# An antibody Fv against Regulatory protein LuxR

The starting design was an antibody Fv, modelled against a mostly helical stretch of Regulatory protein LuxR from Paenibacillus polymyxa.

Target: MLSQEEIKEFEAVQLFMERAFLVAPKLQPTLENLQLVGAICKKIEGIPLAIELAASRMSILTLEQMEERLASLLTLLTAG

Starting design: VH: EVQLVQSGAEVKKPGASVKVSCKASGYNITTRAMYWVRQAPGQGLEWIGEINARWRYTNFNEKFKSRATLTVDTSTSTAYLELSSLRSEDTAVYYCARYSVQHYWGQGTLVTVSS VL: DIQMTQSPSSLSASVGDRVTITCKASQNIKDYLAWFQQKPGKAPKGLIRSASTLQSGVPSRFSGSGSGTDFTLTISSLQPEDFATYYCQQTRSTPLTFGQGTKVEIK

Binder residues carry H: or L: for the heavy or light chain and are numbered sequentially along each chain; target residues have no prefix. All structures were predicted, and each effect came from comparing computed assessments of the interface, not from measurement.

The Fv sat against a surface rich in glutamates, where H:R32 formed a salt bridge with E9, H:R54 with E11 and E18, L:R49 with E6, and L:R92 with E32. H:W55 and H:Y57 covered a less polar patch around F21 and P29. H:V101 lay against E6 and E9, and L:Y32 against S3 and L31. Each step altered the current lead, the best design up to that point.

## The light chain and the target's N-terminus

Step 1 substituted Y to R at position L:32, where the tyrosine had rested on S3 and L31. The variant ranked worse and was dropped. Arginine kept both contacts and added a salt bridge with E5, but L:R92 lost its packing on L31. An exposed charge pair may have been poor compensation for an aromatic ring beside that leucine.

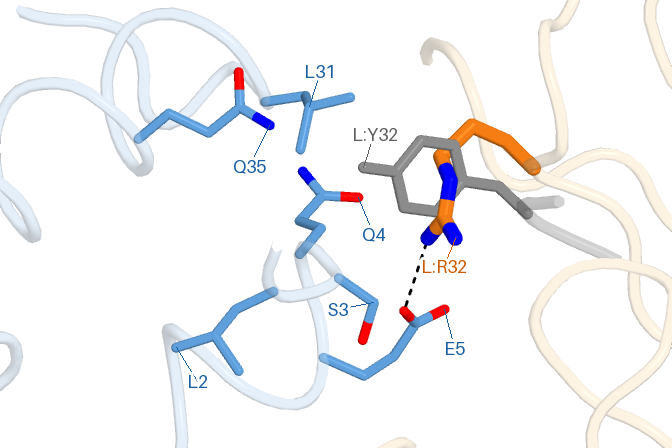
Y to R at position L:32 near S3, E5 and L31, with the old side chain in gray, the new one in orange and target residues in blue. In every panel, a dashed line is a polar contact in that particular model; the text goes by what most predictions agree on, which may be fewer bonds.

Step 2 combined M to L at position H:34, Y to F at position H:99 and T to N at position L:91. Neither heavy-chain residue had steady contact with the target, and L:T91 only grazed Q4 and E5. This design ranked better and became the current lead. L:N91 made a backbone hydrogen bond with Q4 and a hydrogen bond with E5, while the other two still lacked steady contacts. An amide suits such polar neighbours, though the gain cannot be assigned to any one substitution.

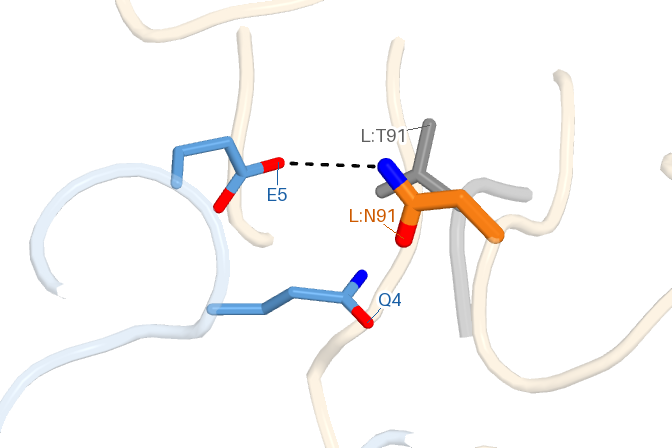
T to N at position L:91, beside Q4 and E5.

Step 3 tried T to Q at position L:94, a site with no lasting target contact. It ranked worse and was not kept. Glutamine did not engage the target either, so the contacts leave this result unexplained.

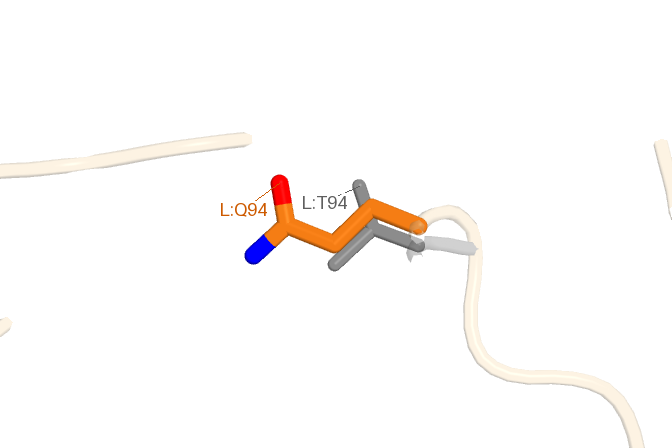
T to Q at position L:94, with no target residue close enough to draw.

## The loops around E5, E9 and Q14

Step 4 brought together R to A at position H:32, V to R at position H:101 and Y to R at position L:32. In the current lead, H:R32 paired with E9, H:V101 packed against E5, E6 and E9, and L:Y32 touched L31 and hydrogen-bonded to Q35. The combination ranked worse, and the lead stood. H:A32 had no steady contact, H:R101 took over the salt bridge with E9, and L:R32 paired with E5 but left L31 and Q35. The repeated loss of the tyrosine may have contributed, although the three effects cannot be separated.

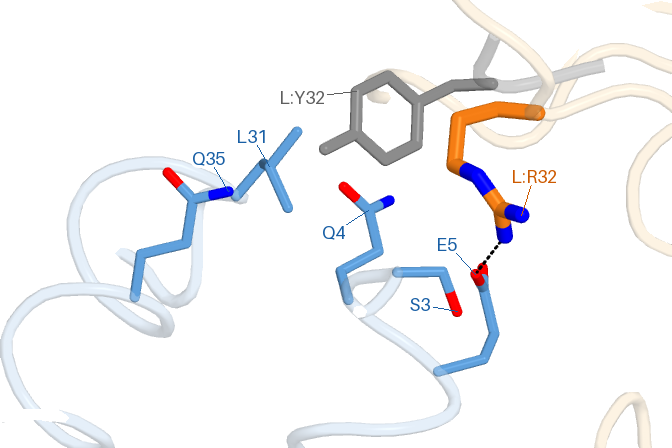
Y to R at position L:32, with S3, E5, L31 and Q35.

In step 5 the substitution was T to D at position H:31, which barely reached Q14. The ranking was about the same, so threonine stayed. Aspartate remained just as marginal, and elsewhere L:R49 gained packing on E6. The added negative charge was probably too far from the target's glutamates to matter.

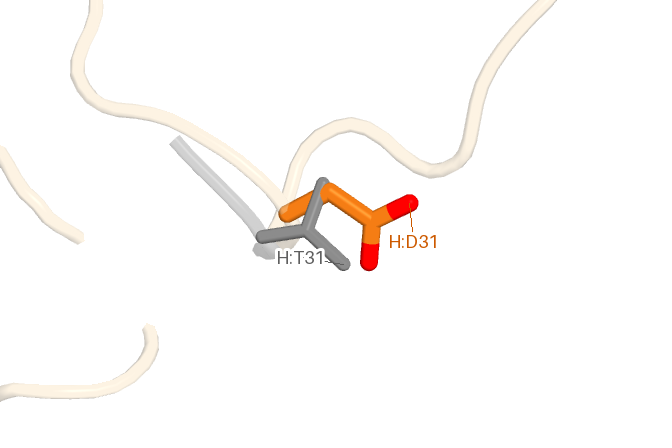
T to D at position H:31, with no target residue in drawing range.

Step 6 changed R to F at position H:32, Y to H at position H:57 and V to L at position H:101. The arginine had paired with E9, the valine had lain against E5, E6 and E9, and the tyrosine had covered F21 and P29 while hydrogen-bonding to Q28. The result ranked far worse and was discarded. The model could not place this Fv reliably, so no new contacts could be read. Disturbing both the acidic and the nonpolar patch may have been too much at once.

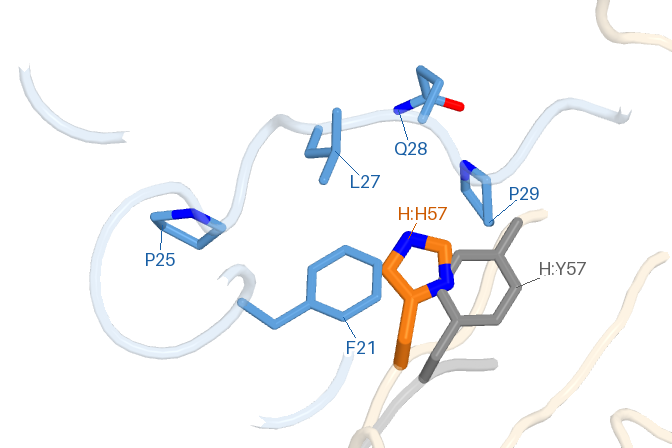
Y to H at position H:57, near F21, Q28 and P29.

Step 7 made a single substitution, N to Y at position L:91, where asparagine had hydrogen-bonded to Q4 and E5. The design ranked far worse, and asparagine was retained. Tyrosine packed on E5 but made neither bond; H:Y57 also lost its bond to Q28, and H:V101 its packing on E9. The site seemed to need a compact polar residue, with a large ring perhaps shifting the whole interface.

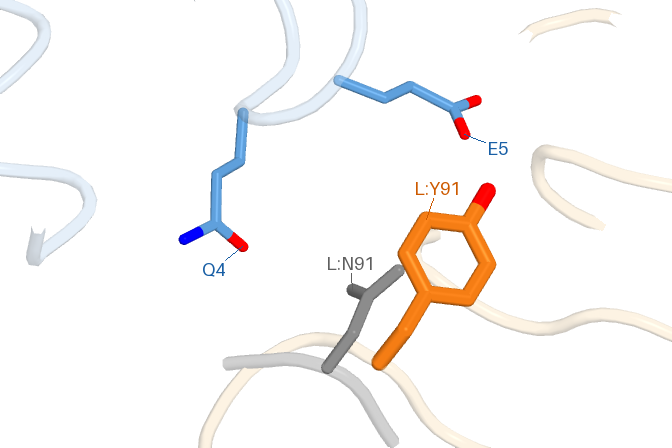
N to Y at position L:91, next to Q4 and E5.

## CDR-H1 and CDR-H2 along the Q14 helix

Step 8 tested R to W at position H:54. This arginine had bridged E11 and E18 and packed along Q14 and E18. With tryptophan the Fv ranked far worse, and the lead was unchanged. No dependable pose emerged. A long, positive side chain can reach carboxylates two helical turns apart, and a rigid, neutral indole presumably could not replace it.

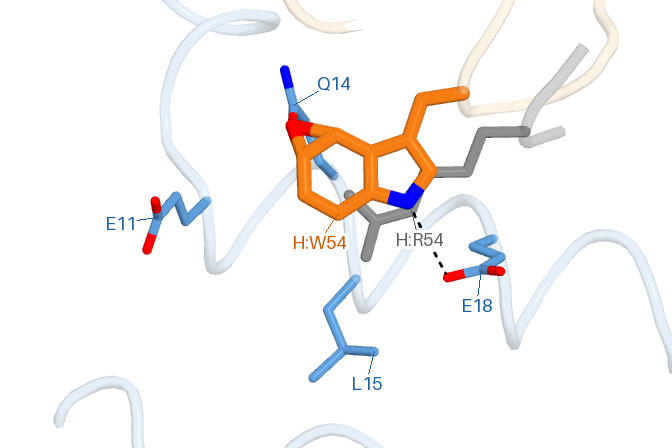
R to W at position H:54, among E11, Q14, L15 and E18.

Step 9 returned to the fringe of Q14 with T to S at position H:31. It ranked level with the current lead and was not adopted. Serine also just brushed Q14. Together with the aspartate result, this suggested that the site was indifferent among small polar side chains.

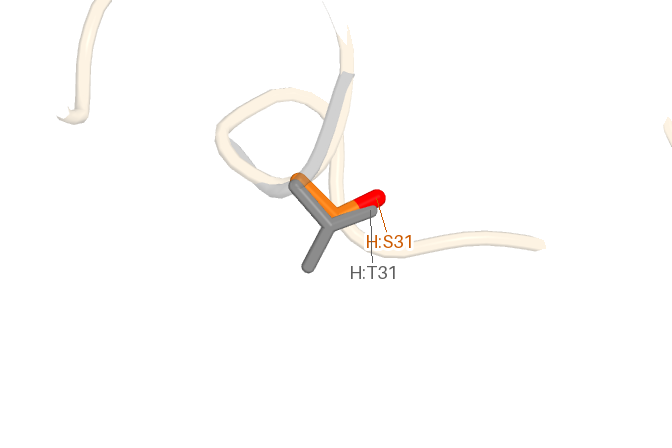
T to S at position H:31, with no target residue near enough to show.

Step 10 substituted W to F at position H:55. The tryptophan had spread across Q14, M17, E18, F21 and P29, hydrogen-bonding to Q14, including its backbone. Phenylalanine ranked far worse and was rejected. The predicted placement became uncertain. Phenylalanine is smaller and lacks the indole NH, so both surface coverage and hydrogen bonding were probably at stake.

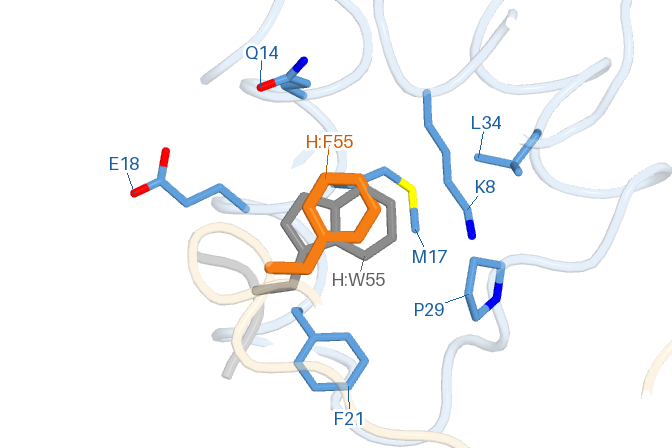
W to F at position H:55, surrounded by Q14, M17, E18, F21 and P29.

## CDR-H3 and the first target helix

In step 11, S to G at position H:100 replaced a residue that only skimmed E5 and E9. The variant ranked better and took over as the current lead. Glycine itself hardly touched E5, E6 or E9, but H:Y35 now packed on E5 and hydrogen-bonded to K8, and H:E50 formed a salt bridge with K8. Meanwhile the H:R32 salt bridge with E9 disappeared, as did the hydrogen bonds from H:Y57 to Q28 and from L:N91 to E5. Removing the side chain may have given the loop room or flexibility to settle differently against the helix.

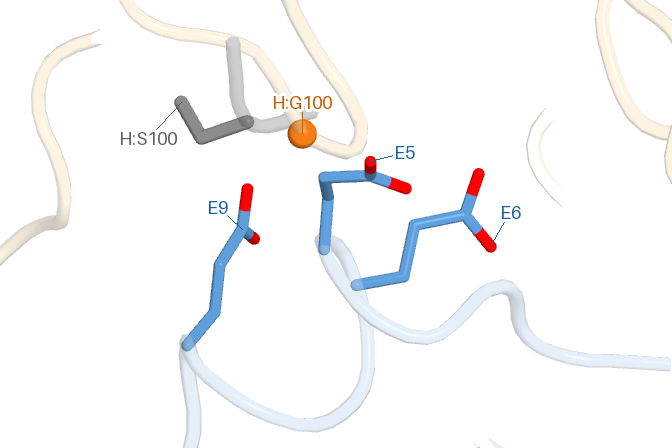
S to G at position H:100, facing E5, E6 and E9.

Step 12 combined Y to M at position H:35, V to E at position H:101 and R to E at position L:49. H:Y35 had engaged E5 and K8, H:V101 had packed on E6 and E9 with a backbone hydrogen bond to E9, and L:R49 had paired with E6. This variant ranked far worse and was set aside. It had no trustworthy pose. Repulsion between the new glutamates and E6 and E9 was a likely cause, although losing the tyrosine could also have mattered.

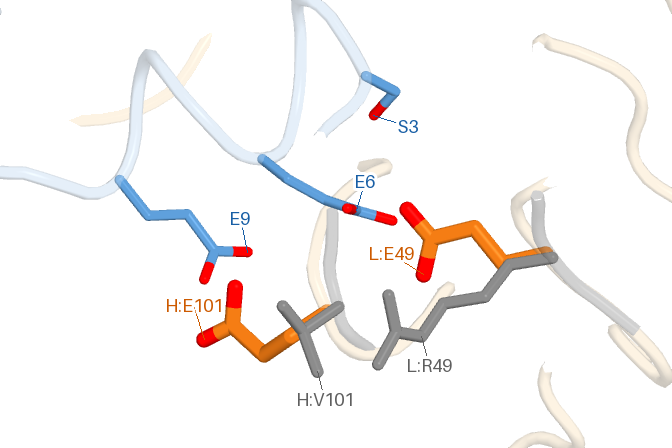
V to E at position H:101 and R to E at position L:49, laid onto the earlier design's pose near S3, E6 and E9.

Step 13 introduced R to S at position H:32, S to N at position L:50 and S to R at position L:93. Beforehand, H:R32 packed on E9, L:S50 hydrogen-bonded to the backbone of M1, and L:S93 barely met Q4. The ranking hardly moved, and none was carried forward. H:S32 lost steady contact, L:N50 bonded to E6 instead of M1, and L:R93 paired with E32. Other contacts shifted too, with H:Y35 losing its bond to K8 and L:R92 its packing on L31. Gains and losses may simply have cancelled.

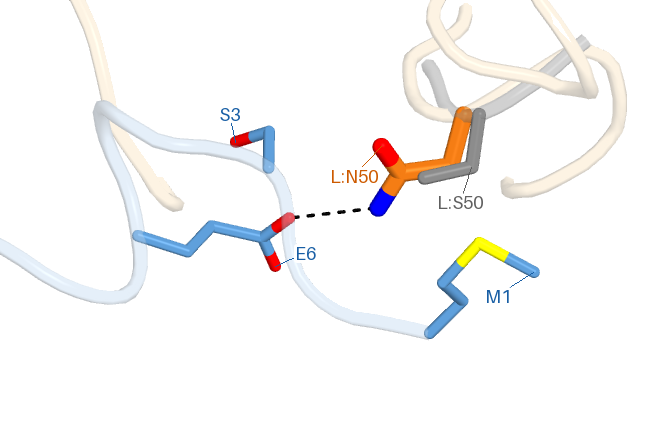
S to N at position L:50, near M1, S3 and E6.

## CDR-H2 between K8 and P29

Step 14 changed Y to I at position H:57, whose ring had lain on F21 and P29. Isoleucine ranked worse, so tyrosine remained. The new residue touched the same pair, but H:W55 lost its packing on P29 and a hydrogen bond to Q14, and H:Y35 lost its bond to K8. New bonds from H:T31 and H:R54 to Q14 evidently did not compensate. The flat ring may have helped to position the neighbouring tryptophan.

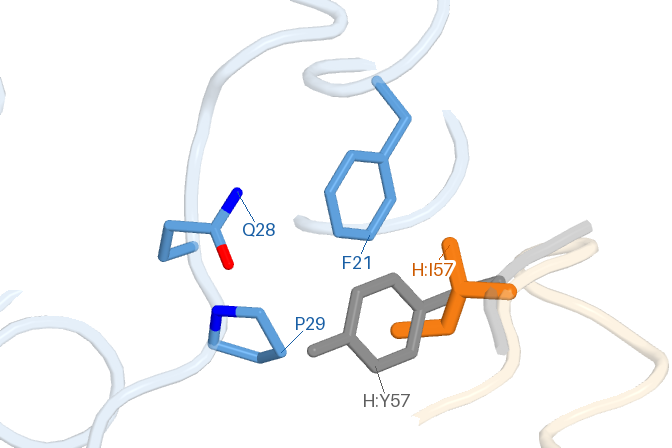
Y to I at position H:57, against F21, Q28 and P29.

Step 15 substituted N to I at position H:52, where asparagine had only slight contact with Q14. This design ranked better and became the current lead. Isoleucine packed on K8, H:T31 gained a backbone hydrogen bond with Q14, and L:N91 packed on E5 and recovered its bond there, while H:V101 lost packing on E9. Lysine has a long hydrocarbon stem, which probably offered the isoleucine a nonpolar surface.

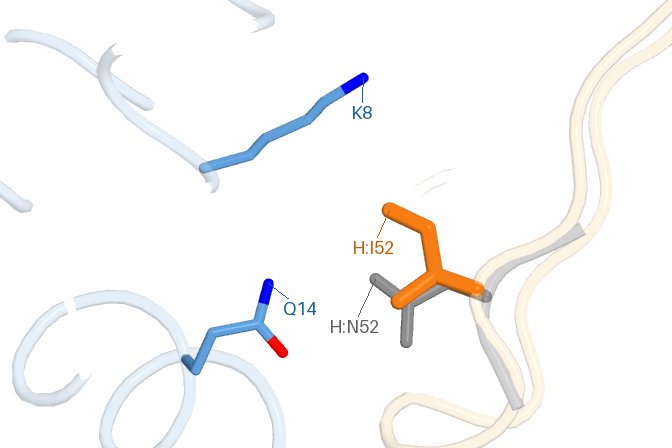
N to I at position H:52, beside K8 and Q14.

## The complex as a whole

The design from step 15 was the best overall, ranking far better than the start with a confidently predicted interface. It carried H:L34, H:I52, H:F99, H:G100 and L:N91.

Final design: VH: EVQLVQSGAEVKKPGASVKVSCKASGYNITTRALYWVRQAPGQGLEWIGEIIARWRYTNFNEKFKSRATLTVDTSTSTAYLELSSLRSEDTAVYYCARFGVQHYWGQGTLVTVSS VL: DIQMTQSPSSLSASVGDRVTITCKASQNIKDYLAWFQQKPGKAPKGLIRSASTLQSGVPSRFSGSGSGTDFTLTISSLQPEDFATYYCQQNRSTPLTFGQGTKVEIK

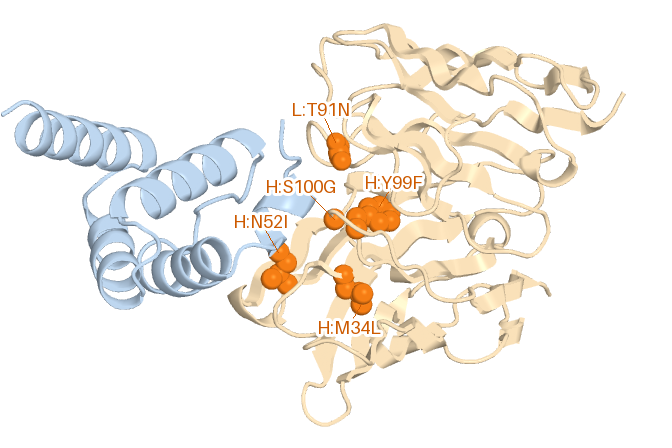
The final complex, with the target in pale blue, the binder in pale orange and side chains that differ from the start as orange spheres.

For this target, the predictions favored arginine at H:54 to span E11 and E18, tryptophan at H:55 across Q14, M17 and F21, and tyrosine at H:57 by P29. They favored compact, polar L:N91 at Q4 and E5, tyrosine over arginine at L:32 by L31, and glycine at H:100. K8 was best served by nonpolar H:I52 along its stem and H:E50 at its charged tip.

The predictions argued against shrinking H:W55 or putting large rings at H:54 or L:91, and, less directly, against acidic side chains facing E6 and E9. Extra arginines brought no gain in the variants tried, even when they formed salt bridges with this acidic surface.